# A nanobody against Penaeus galactoside 2-alpha-L-fucosyltransferase SEC1

The target is galactoside 2-alpha-L-fucosyltransferase SEC1 from Penaeus: MTDTKRRLYTQAREILADVQQKWQSANNSTVLPVLVGFHVRRTDYASHASWAFGSKLPGTTYFTRALNYYRKKFSNKVAFVVASDDMAFVRRSLGMHSDVYFSSGKSAFEDMALLSSCNHSIVTMGSYGFWTGYLAGGEVVYPDVWTRRRYRFAREMYEITGIGNFTPIFPD

The starting nanobody, numbered sequentially along its chain: QVQLVESGGGLVQPGGRLRLSCAASGFTSDIKMMQWYRQSPGTERELVAAIILLDGRIDYGDSVKGRFTISRDNAKTTVYLEMNSLKPEDTATYYCSAMDLFNWYWGRGTQVTVSS

Predicted structure:
């Protein structure tokens, strides 16, 4: 591991500890919340999602369902850490949630270290998000569009990789 | 620009064997995963095998487990698919695919035909 990579992961752990402390303060709690990384791929992927998967990018319905999945699973003792290639969009779309915290958005490599250091993951379509979930090593919630047959390849990829805890959520 | 070039396809008898190669070039970041997909006329594209170059993890589709083997060279720039005990149902265009951190790339495919 290079010194740069070690620094990124040390920084990521410090940021996540701060998120947990902020969550504890906001909830008047001594309980350590579960951390869920949340990656949203937006700007260059709308046409790819249509062509490759026969669907549009996941929107606020998916986001709400994915958040609620983990809130239920962990009895609301959960904090979400969001990164995106469109931070303005995610701040508008998710900023009303008190358990959501946003990355600075300074670099894709800093965001990878941050999201992959969480316990679990929410992703959208795309390789970057897939890697944030894979490297985190916990459960990965992803948009399940299986009922739209053109998405068979995406679902099969998640299932056949045998990585374990990939949880499909219908985005509409 | 990343290029993926498949080779090794052809006509083979049932029960036969074939070895596909996929040469990757032109990438500016490390390739993280390489995969083989296949598609028969009138069907959806099917994942056949995947290798995660990061940690060496390998997975296969149910229809090919025990018959096909994915592997890579030491430089991680070429990935192979060894196909044994070939069946007519394995007839398809086989596509190499690769993921780096940001993108998912595809080759143009190589034809495998299994007929008696």
């Amino acid at each position: 591991m290079t010194d740069t990579k070690r620094r990124l992961y040390t920084q990521a752990r410090e940021i996540l500890a701060d998120v947990q402390q902020k969550w504890q303060s906001a909830n008047n709690s001594t309980v350590l919340p579960v951390l869920v990384g949340f990656h949203v791929r937006r700007t260059d992927y709308a046409s790819h999602a249509s062509w490759a998967f026969g669907s549009k990018l996941p929107g606020t319905t998916y986001f709400t369902r994915a958040l609620n999945y983990y809130r239920k699973k962990f009895s609301n003792k959960v904090a979400f850490v969001v990164a995106s290639d469109d931070m303005a969009f995610v701040r508008r779309s998710l900023g009303m949630h008190s358990d959501v915290y946003f990355s600075s958005g300074k670099s894709a490599f800093e965001d990878m270290a941050l999201l992959s250091s969480c316990n679990h993951s929410i992703v959208t379509m795309g390789s970057y998000g897939f890697w944030t979930g894979y490297l985190a090593g916990g459960e990965v919630v992803y948009p399940d569009v299986w009922t739209r047959r053109r998405y068979r390849f995406a679902r099969e990829m998640y299932e056949i990789t045998g990585i374990g805890n990939f949880t499909p959520i219908f985005p509409d | 620009q990343v290029q993926l070039v498949e080779s090794g396809g052809g006509l083979v008898q049932p029960g036969g064997r074939l070895r596909l190669s996929c040469a990757a070039s032109g990438f500016t970041s490390d390739i993280k995963m390489m995969q083989w997909y296949r598609q028969s006329p009138g069907t959806e594209r099917e994942l056949v095998a995947a290798i995660i170059l990061l940690d060496g993890r390998i997975d296969y589709g149910d229809s090919v487990k025990g018959r096909f083997t994915i592997s890579r060279d030491n430089a991680k720039t070429t990935v192979y698919l060894e196909m044994n005990s070939l069946k007519p149902e394995d007839t398809a265009t086989y596509y190499c695919s690769a993921m780096d951190l940001f993108n998912w790339y595809w080759g143009r495919g190589t034809q495998v035909t299994v007929s008696s």

All structures and outcomes here are computed predictions, plausible but untested by experiment.

## CDR3 and its neighbouring loops

The first design, D59F+L101I+N103G, is expected to be a stronger binder than the starting nanobody. In the binder's CDR2, F59 lies against target I160 and T161 as the aspartate did, and an uncharged ring may suit that largely nonpolar patch better. In CDR3, I101 keeps the leucine's contacts with target F109, M112 and Y128 but loses a backbone hydrogen bond to target S127, while G103 retains its own. Binder R57 gains a hydrogen bond to target Y134, and binder F102 leaves target R41, A108 and Y128. No single replacement can take the credit, and all three enter the parent sequence, on which further designs are built.

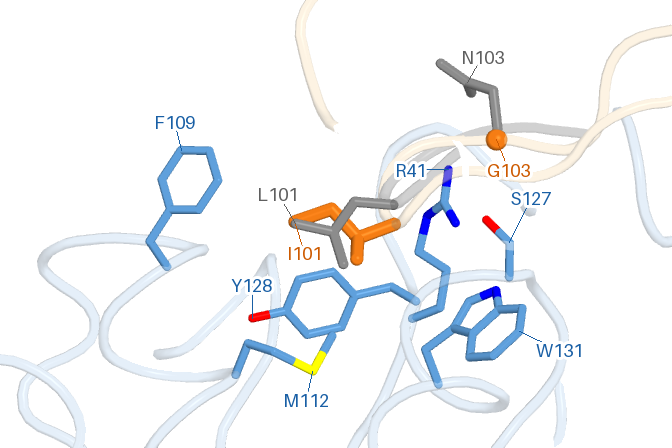
L101I and N103G near target F109, M112, S127 and Y128, with old side chains gray, new ones orange and target residues blue. These views use one predicted model apiece and draw its polar contacts as dashes; a bond that most other predictions lack is treated as absent in the text.

With M33Y+F102Y, a much weaker binder is expected. In the parent, M33 touches target W131 and M157, and F102 rests on target F109. The variant has no reliable placement on the target. A rigid ring at 33 or added hydroxyls among nonpolar neighbours could be responsible, and neither replacement is kept.

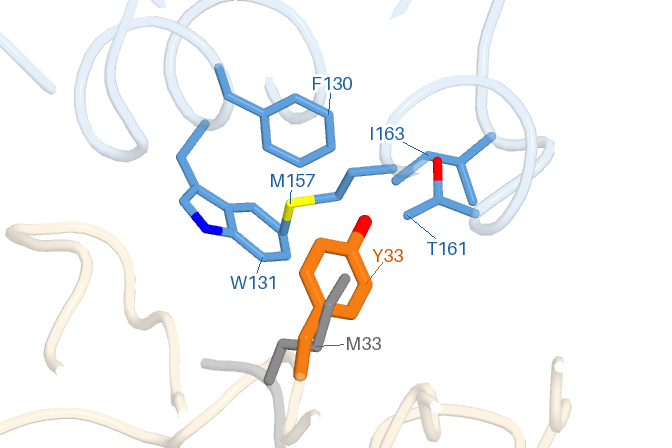
M33Y with target F130, W131, M157, T161 and I163.

## The surface around target W131

K32I alone is expected to give a far weaker binder. The CDR1 lysine lies against target W131, whereas with isoleucine the position of the whole nanobody becomes uncertain. Perhaps isoleucine fits this parent less readily than flexible lysine, but the contacts do not establish a cause.

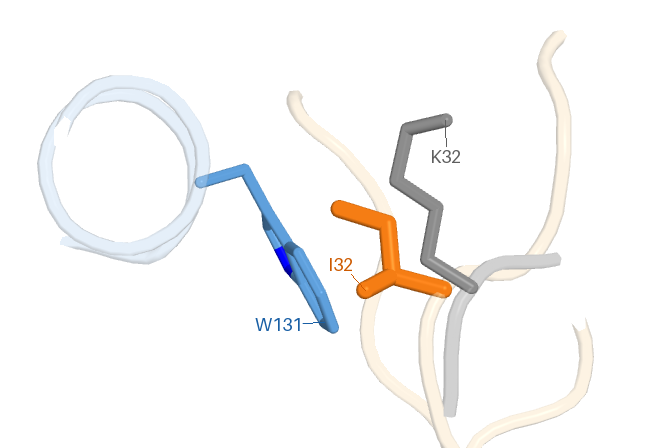
K32I beside target W131, with the variant laid onto the parent's pose.

K32F+L54Y is also predicted to bind much more weakly. Binder K32 and L54 both meet target W131, and with aromatic rings in their places no dependable complex emerges. Crowding around the tryptophan is one possible reason.

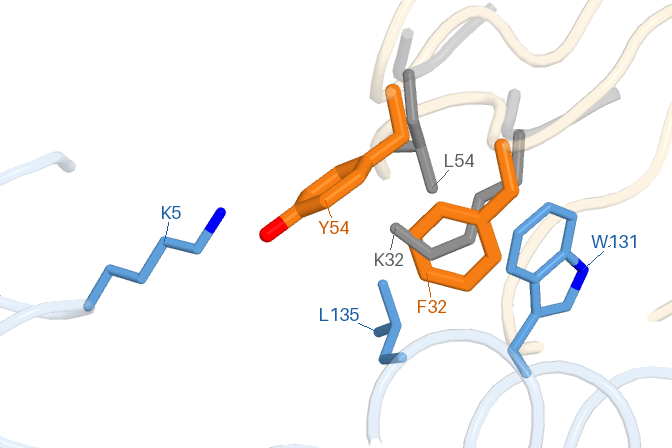
K32F and L54Y with target K5, W131 and L135.

The design R57S+M99L is expected to be a weaker binder than the parent sequence. Binder R57 hydrogen-bonds to target Y134 and the backbone of target T161, while the short serine makes no lasting contact. Binder M99 lies against target S127, F130 and W131, but leucine meets target F153 instead. Either loss of reach could matter, and the parent stays unchanged.

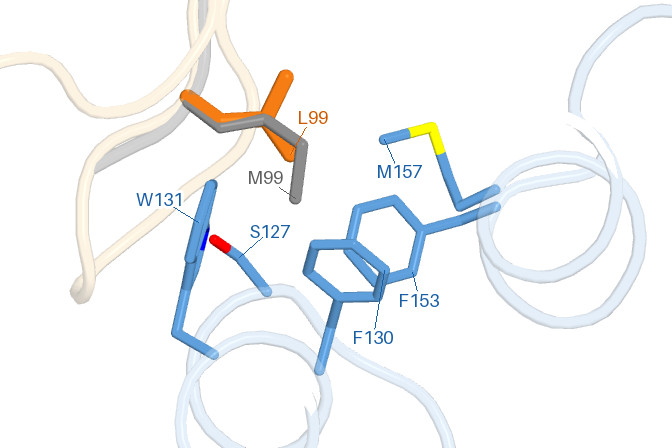
M99L among target S127, F130, W131, F153 and M157.

For I52Y+I101M+W104T, the expectation is a far weaker binder. Three nonpolar contacts change at once: binder I52 on target Y134, binder I101 on target F109, M112 and Y128, and binder W104 on target F153 and A154. The new complex is too uncertain to interpret, though threonine plainly offers less surface than tryptophan.

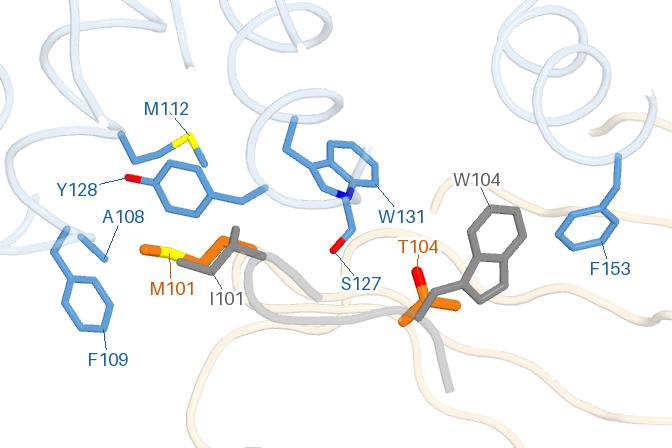
I101M and W104T with target F109, M112, Y128 and F153.

## CDR1 and the contacts with target F109

S29F+L54I is expected to make a stronger binder. Binder S29 has no consistent partner, but phenylalanine reaches target F109, while I54 keeps the leucine's contact with target W131. Elsewhere, binder E44 meets target R152, binder F102 meets target A108, and binder D100 gains a backbone hydrogen bond with target W131. Pairing two aromatic rings is an appealing explanation, although the replacements are not tested separately. Both join the parent sequence.

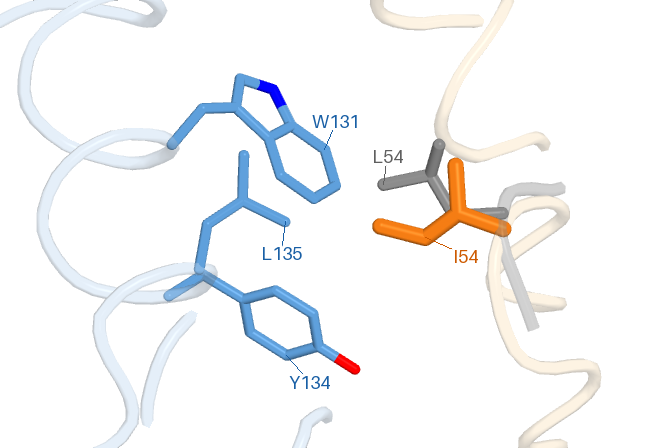
L54I beside target W131, Y134 and L135.

On this parent, K32V is expected to yield a stronger binder, and it is carried forward. Valine only grazes target W131, where lysine lay against it, but neighbouring binder I31 now settles onto target W131 and L135. Binder M99 trades its packing on that tryptophan for a backbone hydrogen bond, while the newly gained contacts of binder E44 and D100 disappear. A small residue at 32 may let the loop sit differently. Hydrophobicity alone is an unlikely explanation, since the slightly larger isoleucine fares badly, albeit in an earlier parent.

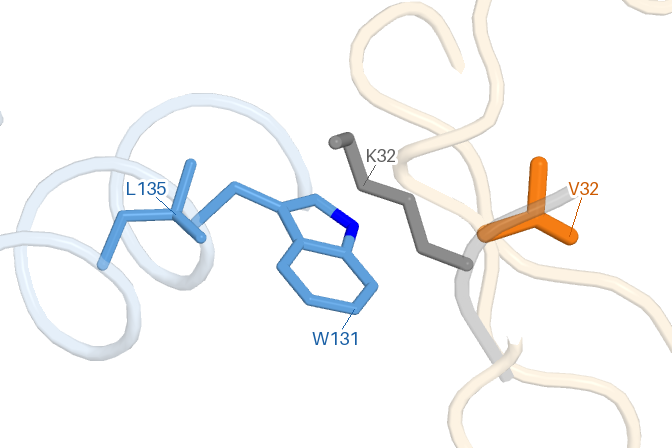
K32V with target W131 and L135.

D30Q+F102L is expected to be a much weaker binder. Binder D30 brushes target K5, and glutamine gives up both that contact and the complementary charge. At binder position 102, leucine meets target Y128 in place of F109. CDR1 also rearranges: V32 presses on target W131, I31 leaves target W131 and L135, and M33 leaves target F130. The cost may therefore extend beyond the replaced residues.

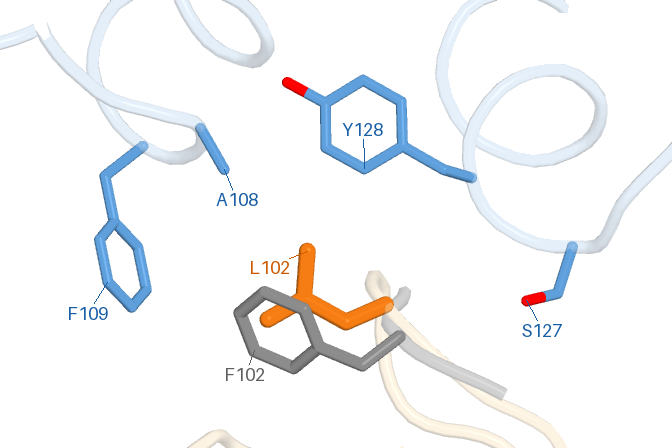
F102L near target A108, F109, S127 and Y128.

A far weaker binder is likewise expected from F29Y+I54L. Tyrosine still contacts target F109, and the restored leucine lies on target W131, whereas I54 in this parent only skims target K5. These local contacts hardly explain the result. However, binder I31 and M33 lose the same contacts as in the previous design, which suggests that their arrangement matters.

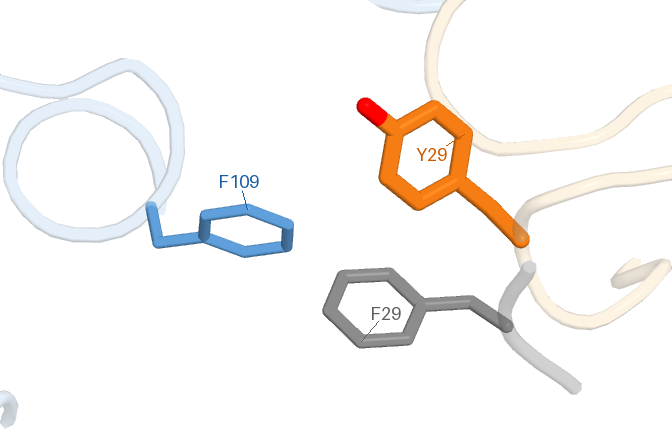
F29Y beside target F109, with the parent binder laid onto the new pose.

## CDR3 along target S127

M99G+G103S is predicted to be a much weaker binder. Glycine at 99 gives up the methionine's contacts with target S127, F130 and W131. Serine at 103 stays at the edge of target S127, without the backbone hydrogen bond that glycine makes. Binder I31 and M33 again lose contacts, so both lost packing and a shifted fit may contribute.

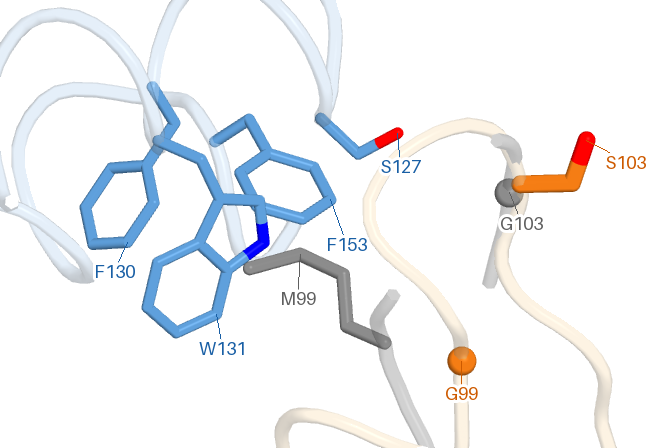
M99G and G103S with target S127, F130, W131 and F153.

D100E is expected to produce a far weaker binder. Binder D100 has a backbone hydrogen bond with target S127, while glutamate makes only glancing contact with target S127 and W131. Because the charge is unchanged, the extra methylene probably disturbs the local geometry.

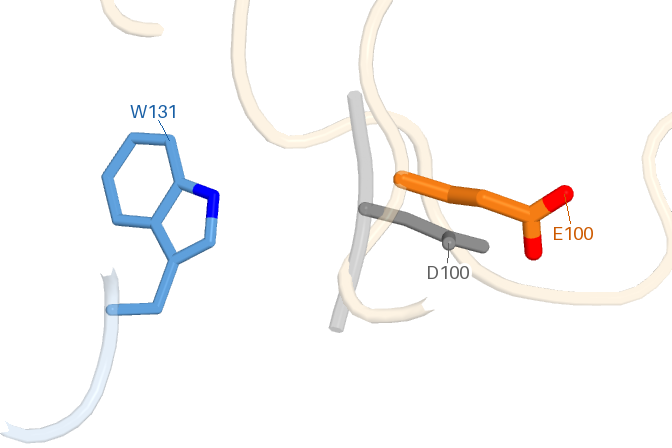
D100E beside target W131.

With G103R, the nanobody is expected to be a much weaker binder. The backbone hydrogen bond with target S127 survives, so that bond alone is not enough. Binder V32, I54 and M99 move against target W131, while binder I31 comes away from it and binder M33 leaves target F130. The bulky, charged arginine may alter how the whole nanobody sits.

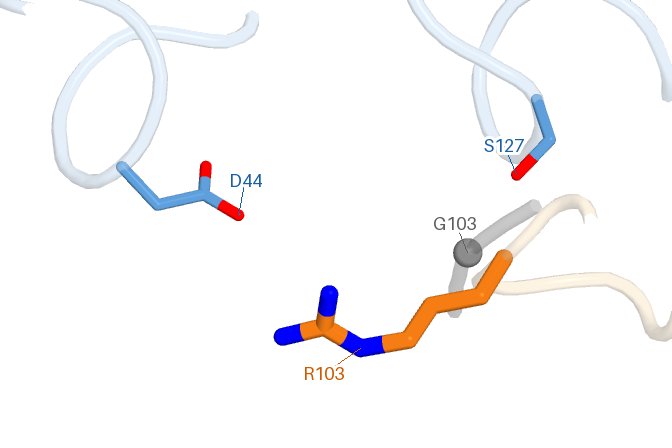
G103R with target D44 and S127.

## CDR2 against target I160 and T161

The expected result of V32F+F59D is a far weaker binder. A large ring replaces the valine that just reaches target W131, and a charge returns where binder F59 covers target I160 and T161. No trustworthy complex results. Since the starting nanobody accommodates D59, and both designs containing F32 fare badly, bulk at 32 is a reasonable but unproven suspect.

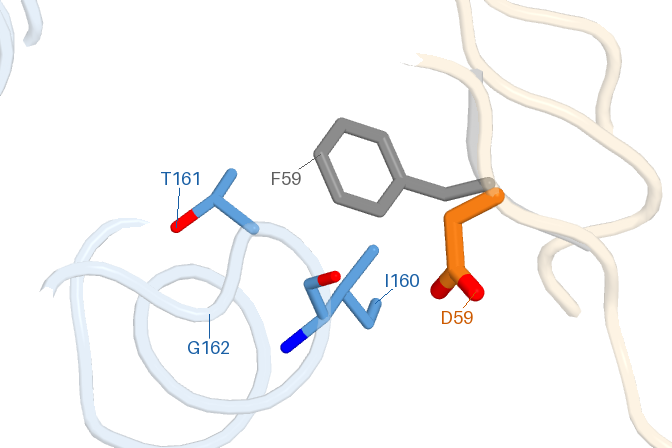
F59D near target I160, T161 and G162, with the variant laid onto the parent's pose.

I52P+F59L+G103L is expected to be a much weaker binder too. In the parent, I52 contacts target W131 and Y134, F59 covers target I160 and T161, and G103 hydrogen-bonds with target S127. The variant cannot be placed with any certainty. Proline could distort the CDR2 backbone and leucine could crowd position 103, but these effects cannot be separated.

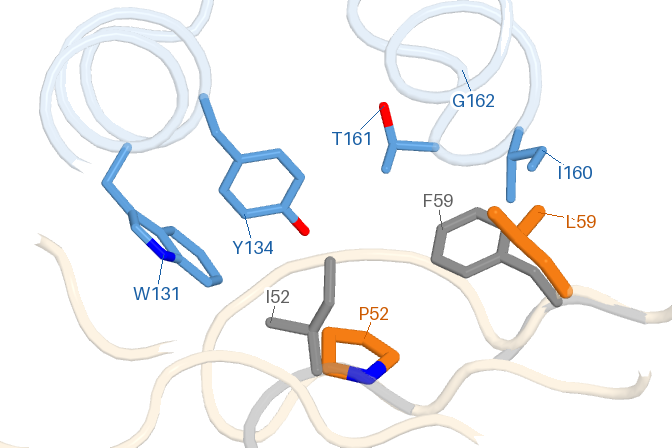
I52P and F59L with target W131, Y134, I160 and T161, with the variant laid onto the parent's pose.

## The whole interface

The best design carries S29F+K32V+L54I+D59F+L101I+N103G. Its interface is modelled with confidence, and it is expected to be a far stronger binder than the starting nanobody.

Its sequence is: QVQLVESGGGLVQPGGRLRLSCAASGFTFDIVMMQWYRQSPGTERELVAAIILIDGRIFYGDSVKGRFTISRDNAKTTVYLEMNSLKPEDTATYYCSAMDIFGWYWGRGTQVTVSS

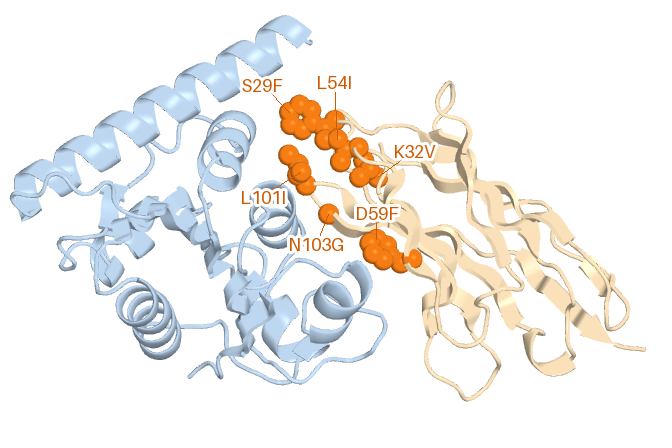
The final complex, with the target pale blue, the binder pale orange and side chains that differ from the start as orange spheres.

The predictions favor a binder that covers the target's aromatic and aliphatic surfaces with closely fitted nonpolar side chains. Binder F29, I101 and F102 gather on target F109, while binder I31, M33, I52 and M99 cover the patch formed by target F130, W131, Y134 and L135. Aromatic binder residues serve two further sites: F59 on target I160 and T161, and W104 on target F153 and M157.

The favored polar contacts are hydrogen bonds from binder D55 and the long R57 to target Y134, and backbone bonds from binder D100 and G103 to target S127. Small residues are preferred at two binder positions, valine at 32 and glycine at 103. The predictions argue against isoleucine or a ring at 32, a longer acid at 100, bulk at 103, and replacements that pull binder I31 and M33 from their target partners.